User: My starting design is a 63-residue minibinder against a universal stress protein from Sporomusaceae.

Binder: SKKEEIYLEVKEYTEKELEELSELIESGFFENFPEEKEEAKEFYRNTKRQNEKLLKELKESAQ

Target: MLTSKVMVAYDGSTYSKVALEWALALQERLGVTVDVVTVLPPIGNLFMYADYPMDMTSVRESQKEGMVKSMELLLAECADKGRKVETHILEGHIVDTLIEHSVASGAELIVSGTRGAGGFEGLLIGSVAQKLVAYSKVPVLVVK

Structure prediction before any mutation:
Amino acid sequence: MLTSKVMVAYDGSTYSKVALEWALALQERLGVTVDVVTVLPPIGNLFMYADYPMDMTSVRESQKEGMVKSMELLLAECADKGRKVETHILEGHIVDTLIEHSVASGAELIVSGTRGAGGFEGLLIGSVAQKLVAYSKVPVLVVK
Amino acid sequence: SKKEEIYLEVKEYTEKELEELSELIESGFFENFPEEKEEAKEFYRNTKRQNEKLLKELKESAQ
Repeated sequence: MLTSKVMVAYDGSTYSKVALEWALALQERLGVTVDVVTVLPPIGNLFMYADYPMDMTSVRESQKEGMVKSMELLLAECADKGRKVETHILEGHIVDTLIEHSVASGAELIVSGTRGAGGFEGLLIGSVAQKLVAYSKVPVLVVK
Repeated sequence: SKKEEIYLEVKEYTEKELEELSELIESGFFENFPEEKEEAKEFYRNTKRQNEKLLKELKESAQ
């Protein structure tokens, strides 16, 4: 397609919602495609809280179901306002997966939120945002 | 092009944020938070490097 694509790193947090709104404002002005991408982390992160190997299929299925519902709500809200987004739920190392998808999908920009900390909210840069700016081949904008 | 327009908006946002971050780093805001100070400096350097690449691409697109 000839339409430019802007990718949003989305985890449902207030910060990622700010990033999404920035990208949608750009869509309104420039007609860009907005691609909302969520990455489910490796199952190993969940394993640290279990005494025995859990039924990882069931845990992963529940996690995916929750994220699918979140994406469906997001799409409905966007459609209600005449906004068009693509959505992707991917699995893997968060930063690597975001970077790989940005290249494969032809994104021109990755938009990410920042995270607050203590008394200087908006100044603390989350580890995902920091690594994206450091390693992405596609330009990254961290918004607050 | 839309790519150029996207990059111009990113450049404008980025330059404002770099100025604000530089002032915060220099102000002593991170005096008691040395790890956070180093993270802020690293973010500043990476973001500045990216902005320089954007500027180069904008010049090349204008040719």

How does it sit?

Model: Every structure and binding verdict here comes from computation, not experiment. Two binder helices lie against the target. On the first, Ile6, Val10 and Tyr13 cover hydrophobic residues, Glu9 pairs with target Arg29, and Glu17 and Glu20 pair with target Lys144. On the second, Phe43 rests among target Ile125, Gln130, Val133 and Val142, and Gln50 hydrogen-bonds to the backbone of target Val140. This design is the reference until a variant outranks it.

User: What happens with binder Ser22 to Ala?

Model: Ser22, on the first helix, has no lasting contact with the target. The variant ranks far worse and cannot be placed reliably. The contacts do not explain why.

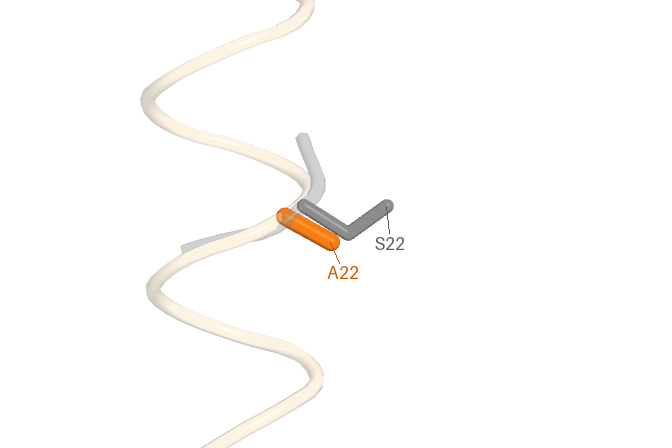
Ser22 to Ala on the reference pose, with the old side chain gray, the new one orange, and no target residue (otherwise blue) near enough to draw. These views use one predicted model apiece and draw its polar contacts as dashes; the text goes by what most predictions agree on, which may be fewer bonds.

User: And Glu42 to Arg?

Model: Glu42, on the second helix, grazes target Gln130. The modelled interface improves greatly, and this variant becomes the reference. Arg42 finds no steady partner, but the binder shifts: Lys2 and Ile6 meet target Arg29, Lys3 moves from target Glu108 to Leu30, and Lys2's hydrogen bond and Glu5's packing with that leucine disappear. The benefit may be indirect, through altered charge or seating.

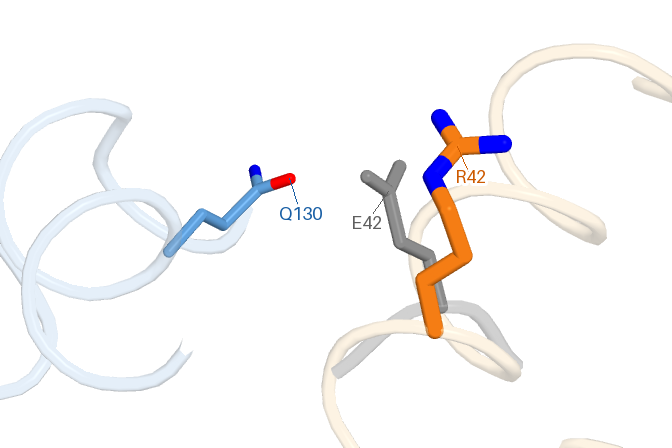
Glu42 to Arg beside target Gln130.

User: With Arg42 kept, what about Tyr13 to Arg?

Model: Tyr13 lies against target Trp22 and Val143 and hydrogen-bonds to the Lys144 backbone. The predicted loss is large, with no dependable pose. A flexible, charged chain probably cannot replace a ring on this hydrophobic patch.

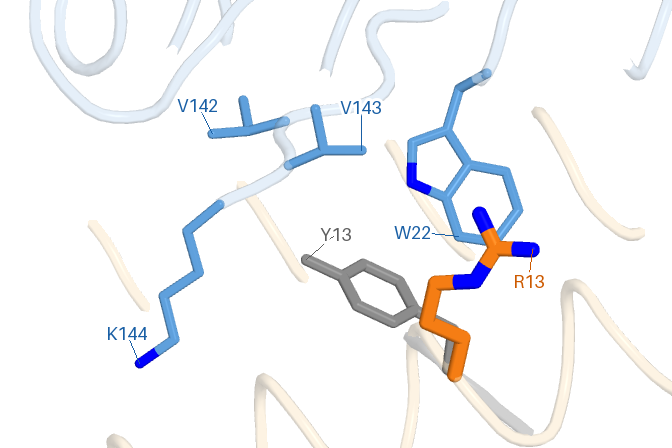
Tyr13 to Arg on the reference pose, with target Trp22, Val142, Val143 and Lys144.

User: Val10 to Thr?

Model: Val10, a turn earlier, also touches target Trp22. This ranks far lower, and the binder's placement becomes uncertain. Threonine is similar in shape, so its polar hydroxyl is the likely difficulty.

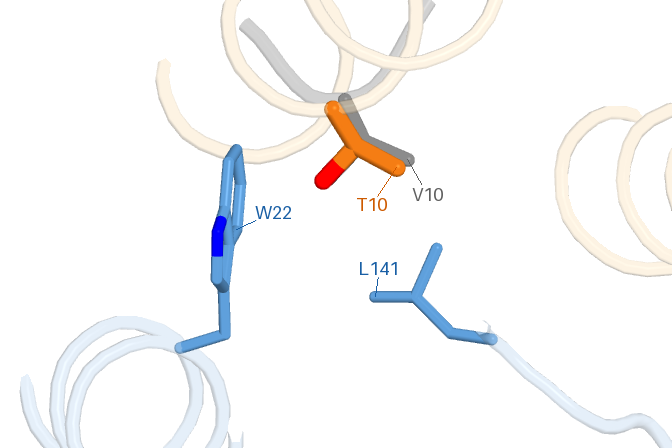
Val10 to Thr on the reference pose, near target Trp22 and Leu141.

User: What does Arg49 to Leu do?

Model: From the second helix, Arg49 hydrogen-bonds to the backbone of target Val133. The change is predicted to impair binding severely. Leucine keeps no stable contact, and its side chain cannot donate a hydrogen bond, which plausibly explains the loss.

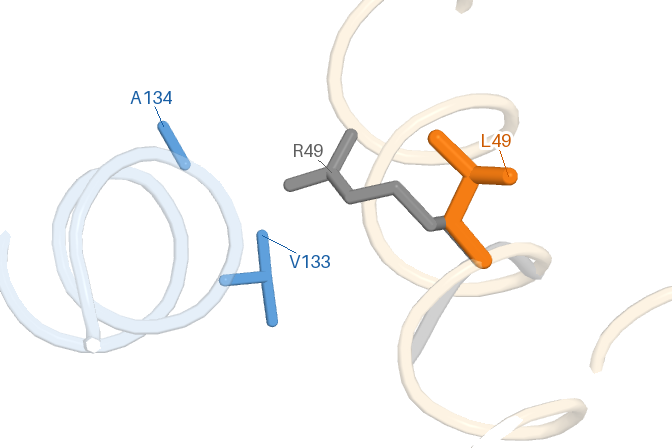
Arg49 to Leu near target Val133 and Ala134.

User: Glu17 to Asp?

Model: Glu17 leans on target Lys144 and forms a salt bridge with it. The modelled interface deteriorates sharply, leaving no clear pose. Aspartate keeps the charge but is one carbon shorter, suggesting that reach matters.

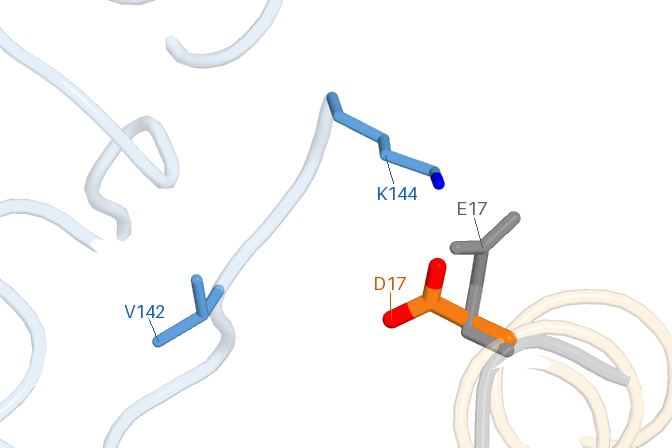
Glu17 to Asp on the reference pose, with target Val142 and Lys144.

User: How about Glu39 to Gln?

Model: Glu39, on the second helix, only brushes target Gln130. The variant ranks much worse and has no reliable placement. The charge may matter, but so faint a contact explains little.

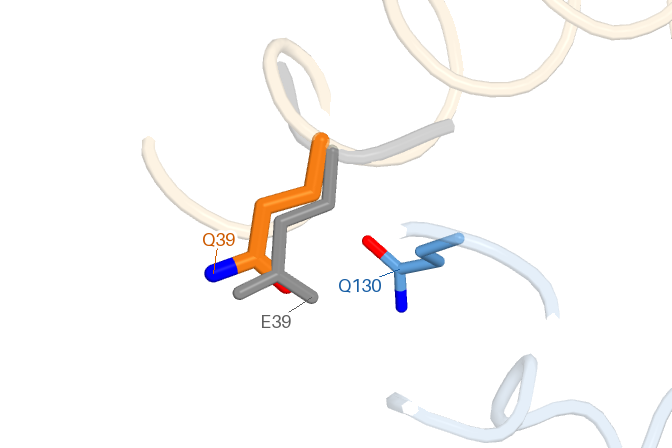
Glu39 to Gln on the reference pose, beside target Gln130.

User: Glu20 to Thr?

Model: In the reference, Glu20 just reaches target Lys144. There is a large predicted loss, and the pose is unresolved. Removing a negative charge near the lysine could contribute, as could threonine's poorer fit in helices.

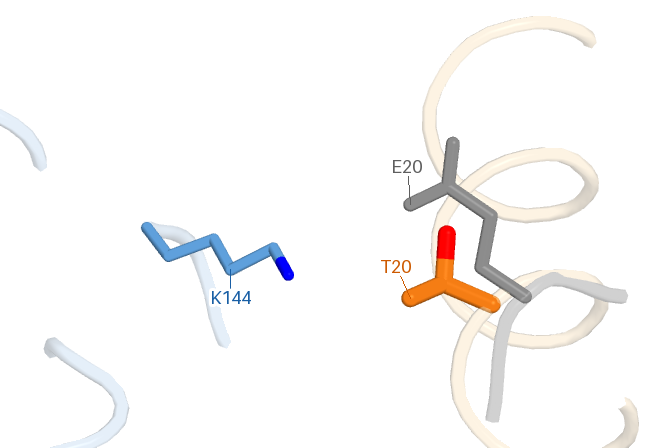
Glu20 to Thr on the reference pose, beside target Lys144.

User: What about Phe43 to Glu?

Model: Phe43 nestles among target Ile125, Ala129, Gln130, Val133 and Val142. The variant ranks far lower. The binder adopts a different pose, with Glu43 skimming target Leu123, Leu124 and Ile125. Burying a charge in the ring's mostly hydrophobic site is probably too costly.

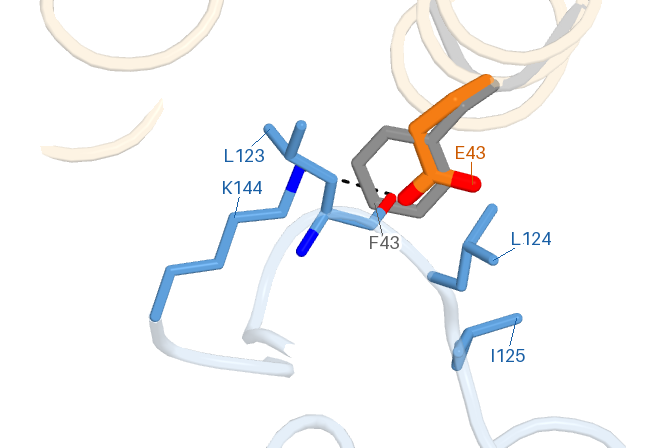
Phe43 to Glu, with the old binder laid onto the new pose, near target Leu123, Leu124, Ile125 and Lys144.

User: And Phe43 to Leu?

Model: This removes the same ring from the same site. The modelled interface deteriorates greatly, and no trustworthy pose emerges. Hydrophobicity alone seems insufficient, perhaps because leucine lacks the ring's size and flat face.

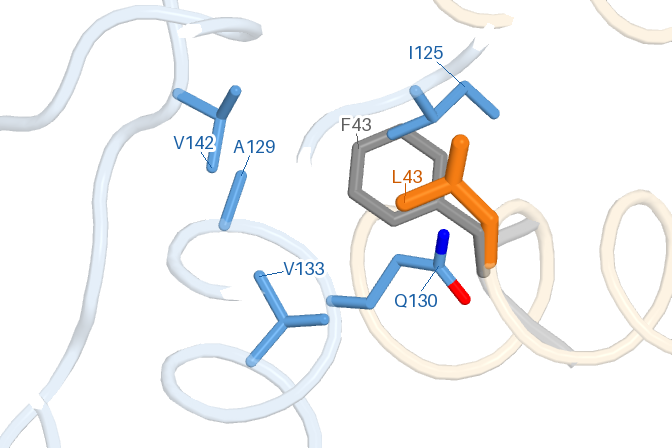
Phe43 to Leu on the reference pose, among target Ile125, Ala129, Gln130, Val133 and Val142.

User: Thr14 to Phe?

Model: Thr14, on the first helix, lightly touches target Leu141. The result ranks far worse. Phe14 does pack against that leucine, but binder Ser61 loses its hydrogen bond to the target Leu2 backbone. The added bulk may disturb the fit elsewhere.

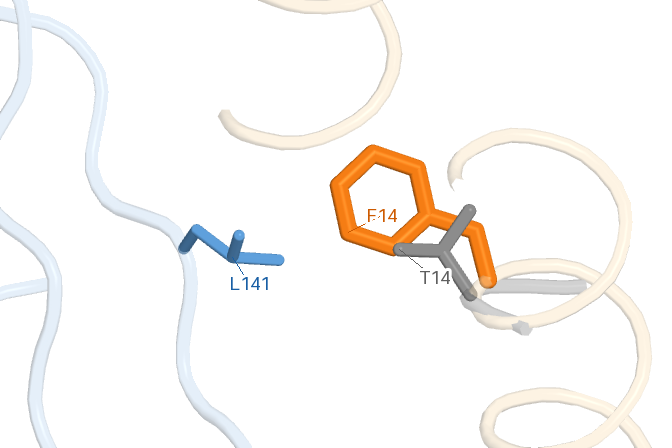
Thr14 to Phe beside target Leu141.

User: Ala40 to Val?

Model: Ala40, on the second helix, makes glancing contact with target Ile125. The variant ranks lower. Val40 holds no steady contact, and the binder shifts, trading the grip of Lys2, Lys3 and Ile6 on target Arg29 and Leu30 for contacts seen in the starting design. A branched side chain may fit poorly here.

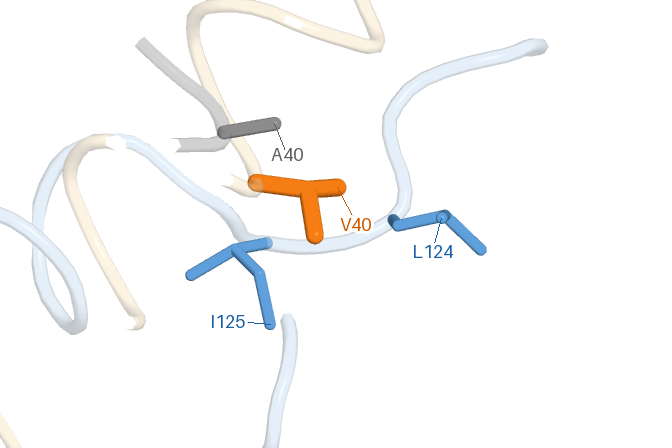
Ala40 to Val near target Leu124 and Ile125.

User: Ser61 to Leu?

Model: Ser61, near the second helix's end, hydrogen-bonds to the backbone of target Leu2. The change is predicted to improve binding and joins Arg42 in the reference. Leu61 packs against target Met1, Leu2 and Leu30, while binder Ile6 gains target Ala25. Covering this hydrophobic cluster apparently outweighs the hydrogen bond.

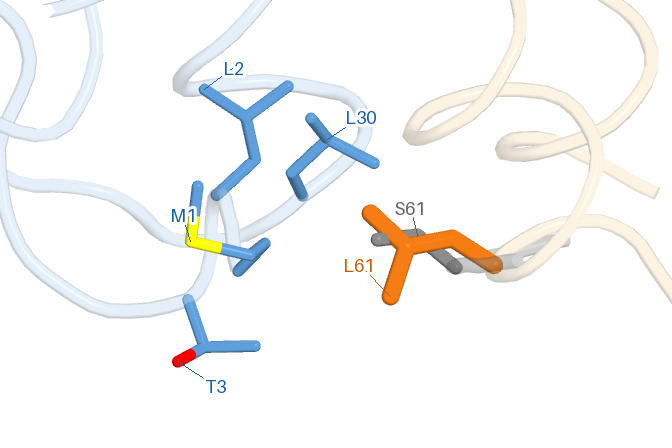
Ser61 to Leu with target Met1, Leu2, Thr3 and Leu30.

User: What does Glu57 to Lys do?

Model: Glu57, a turn earlier, grazes target Met1, Leu2 and Pro139. The ranking is essentially unchanged, so Glu57 stays. Lys57 forms a salt bridge with target Glu108, but binder Ile6, Gln50 and Leu58 lose their packing against target Ala25, Pro139 and Leu2, respectively. These effects may cancel.

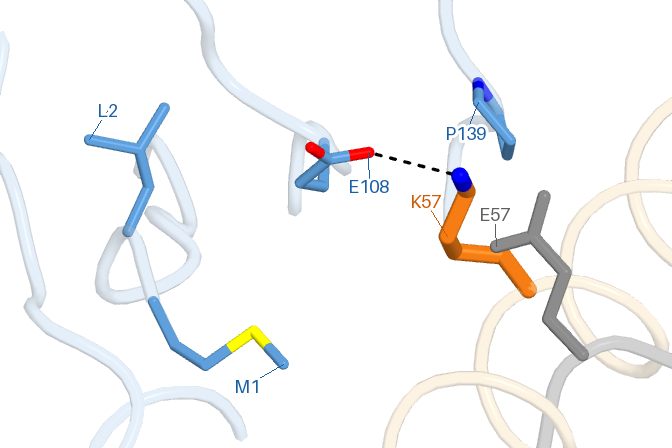
Glu57 to Lys with target Met1, Leu2, Glu108 and Pro139.

User: Leu61 to Met?

Model: Leu61 covers target Met1, Leu2 and Leu30. The variant ranks about level, and leucine is retained. Methionine covers the same residues, and binder Phe29 picks up target Leu123. Either hydrophobic chain seems to suit the cluster.

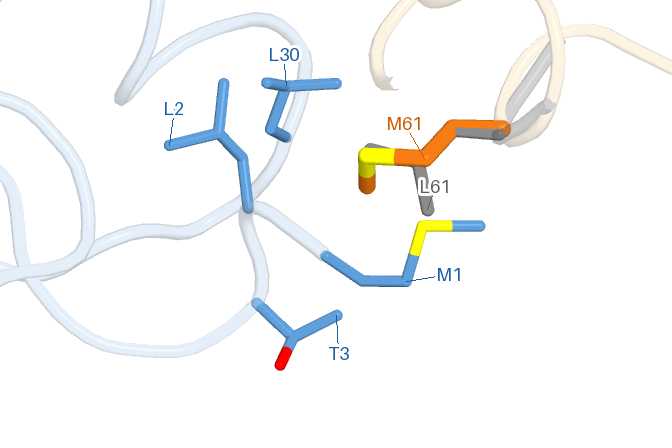
Leu61 to Met with target Met1, Leu2, Thr3 and Leu30.

User: Thr47 to Leu?

Model: Thr47, on the second helix, brushes target Val133. There is no clear predicted gain or loss, so the reference stands. Leu47 takes over target Val142 from binder Phe43, while Glu17 loses its packing and salt bridge with target Lys144. It looks like an even trade.

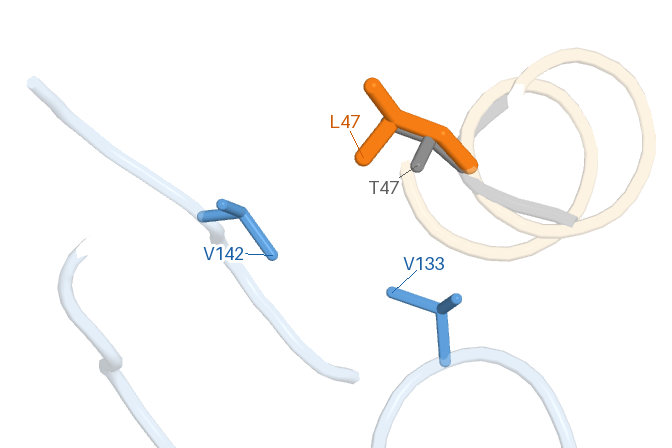
Thr47 to Leu near target Val133 and Val142.

User: How about Lys3 to Gln?

Model: Lys3, early in the first helix, rests on target Leu30. The modelled interface holds steady, and the change is not kept. Gln3 makes the same contact, and binder Glu57 gains a hydrogen bond to the target Met1 backbone. The positive charge appears dispensable.

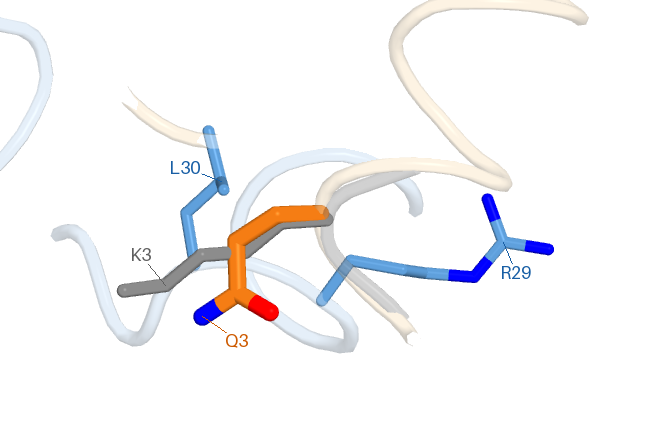
Lys3 to Gln beside target Arg29 and Leu30.

User: Phe43 to Tyr?

Model: Phe43 still contacts target Ile125, Ala129, Gln130, Val133 and Val142. The variant ranks about the same, so phenylalanine remains. Tyrosine keeps these partners except Ala129 and Val142. Set beside glutamate and leucine, this suggests that the aromatic ring is what counts.

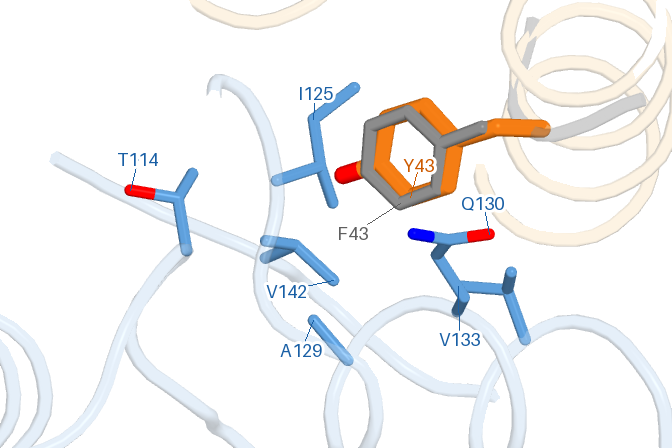
Phe43 to Tyr among target Thr114, Ile125, Ala129, Gln130, Val133 and Val142.

User: Which design ranks best overall?

Model: The one carrying Glu42 to Arg and Ser61 to Leu, which ranks far higher than the start and has a confidently predicted interface.

Its sequence: SKKEEIYLEVKEYTEKELEELSELIESGFFENFPEEKEEAKRFYRNTKRQNEKLLKELKELAQ

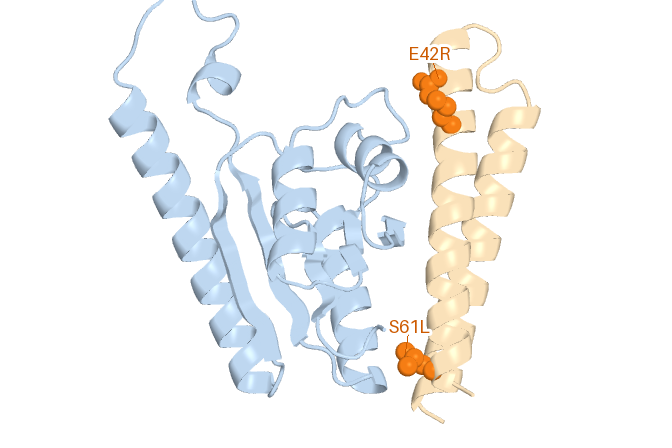
The whole final complex, with the target pale blue, the binder pale orange, and binder Arg42 and Leu61 as orange spheres.

User: So what does this target want from a binder?

Model: The predictions favor covering three hydrophobic patches: Phe or Tyr at binder position 43 against target Ile125 and Val133, binder Val10 and Tyr13 against target Trp22, and Leu or Met at position 61 against target Met1, Leu2 and Leu30.

Around these, they favor long polar side chains, with Glu17 reaching target Lys144 and Arg49 reaching the target Val133 backbone. Binder Ile6, Glu9 and Gln50 also form part of the modelled interface, though no variant tests them. Arg42, Ser22, Glu39 and Glu20 outrank their tested alternatives despite little or no contact, so peripheral positions are not automatically free to change.

The predictions argue against a charge or a smaller aliphatic chain at 43, a hydroxyl at 10, arginine at 13, a shorter acid at 17, and added bulk at 14 or 40.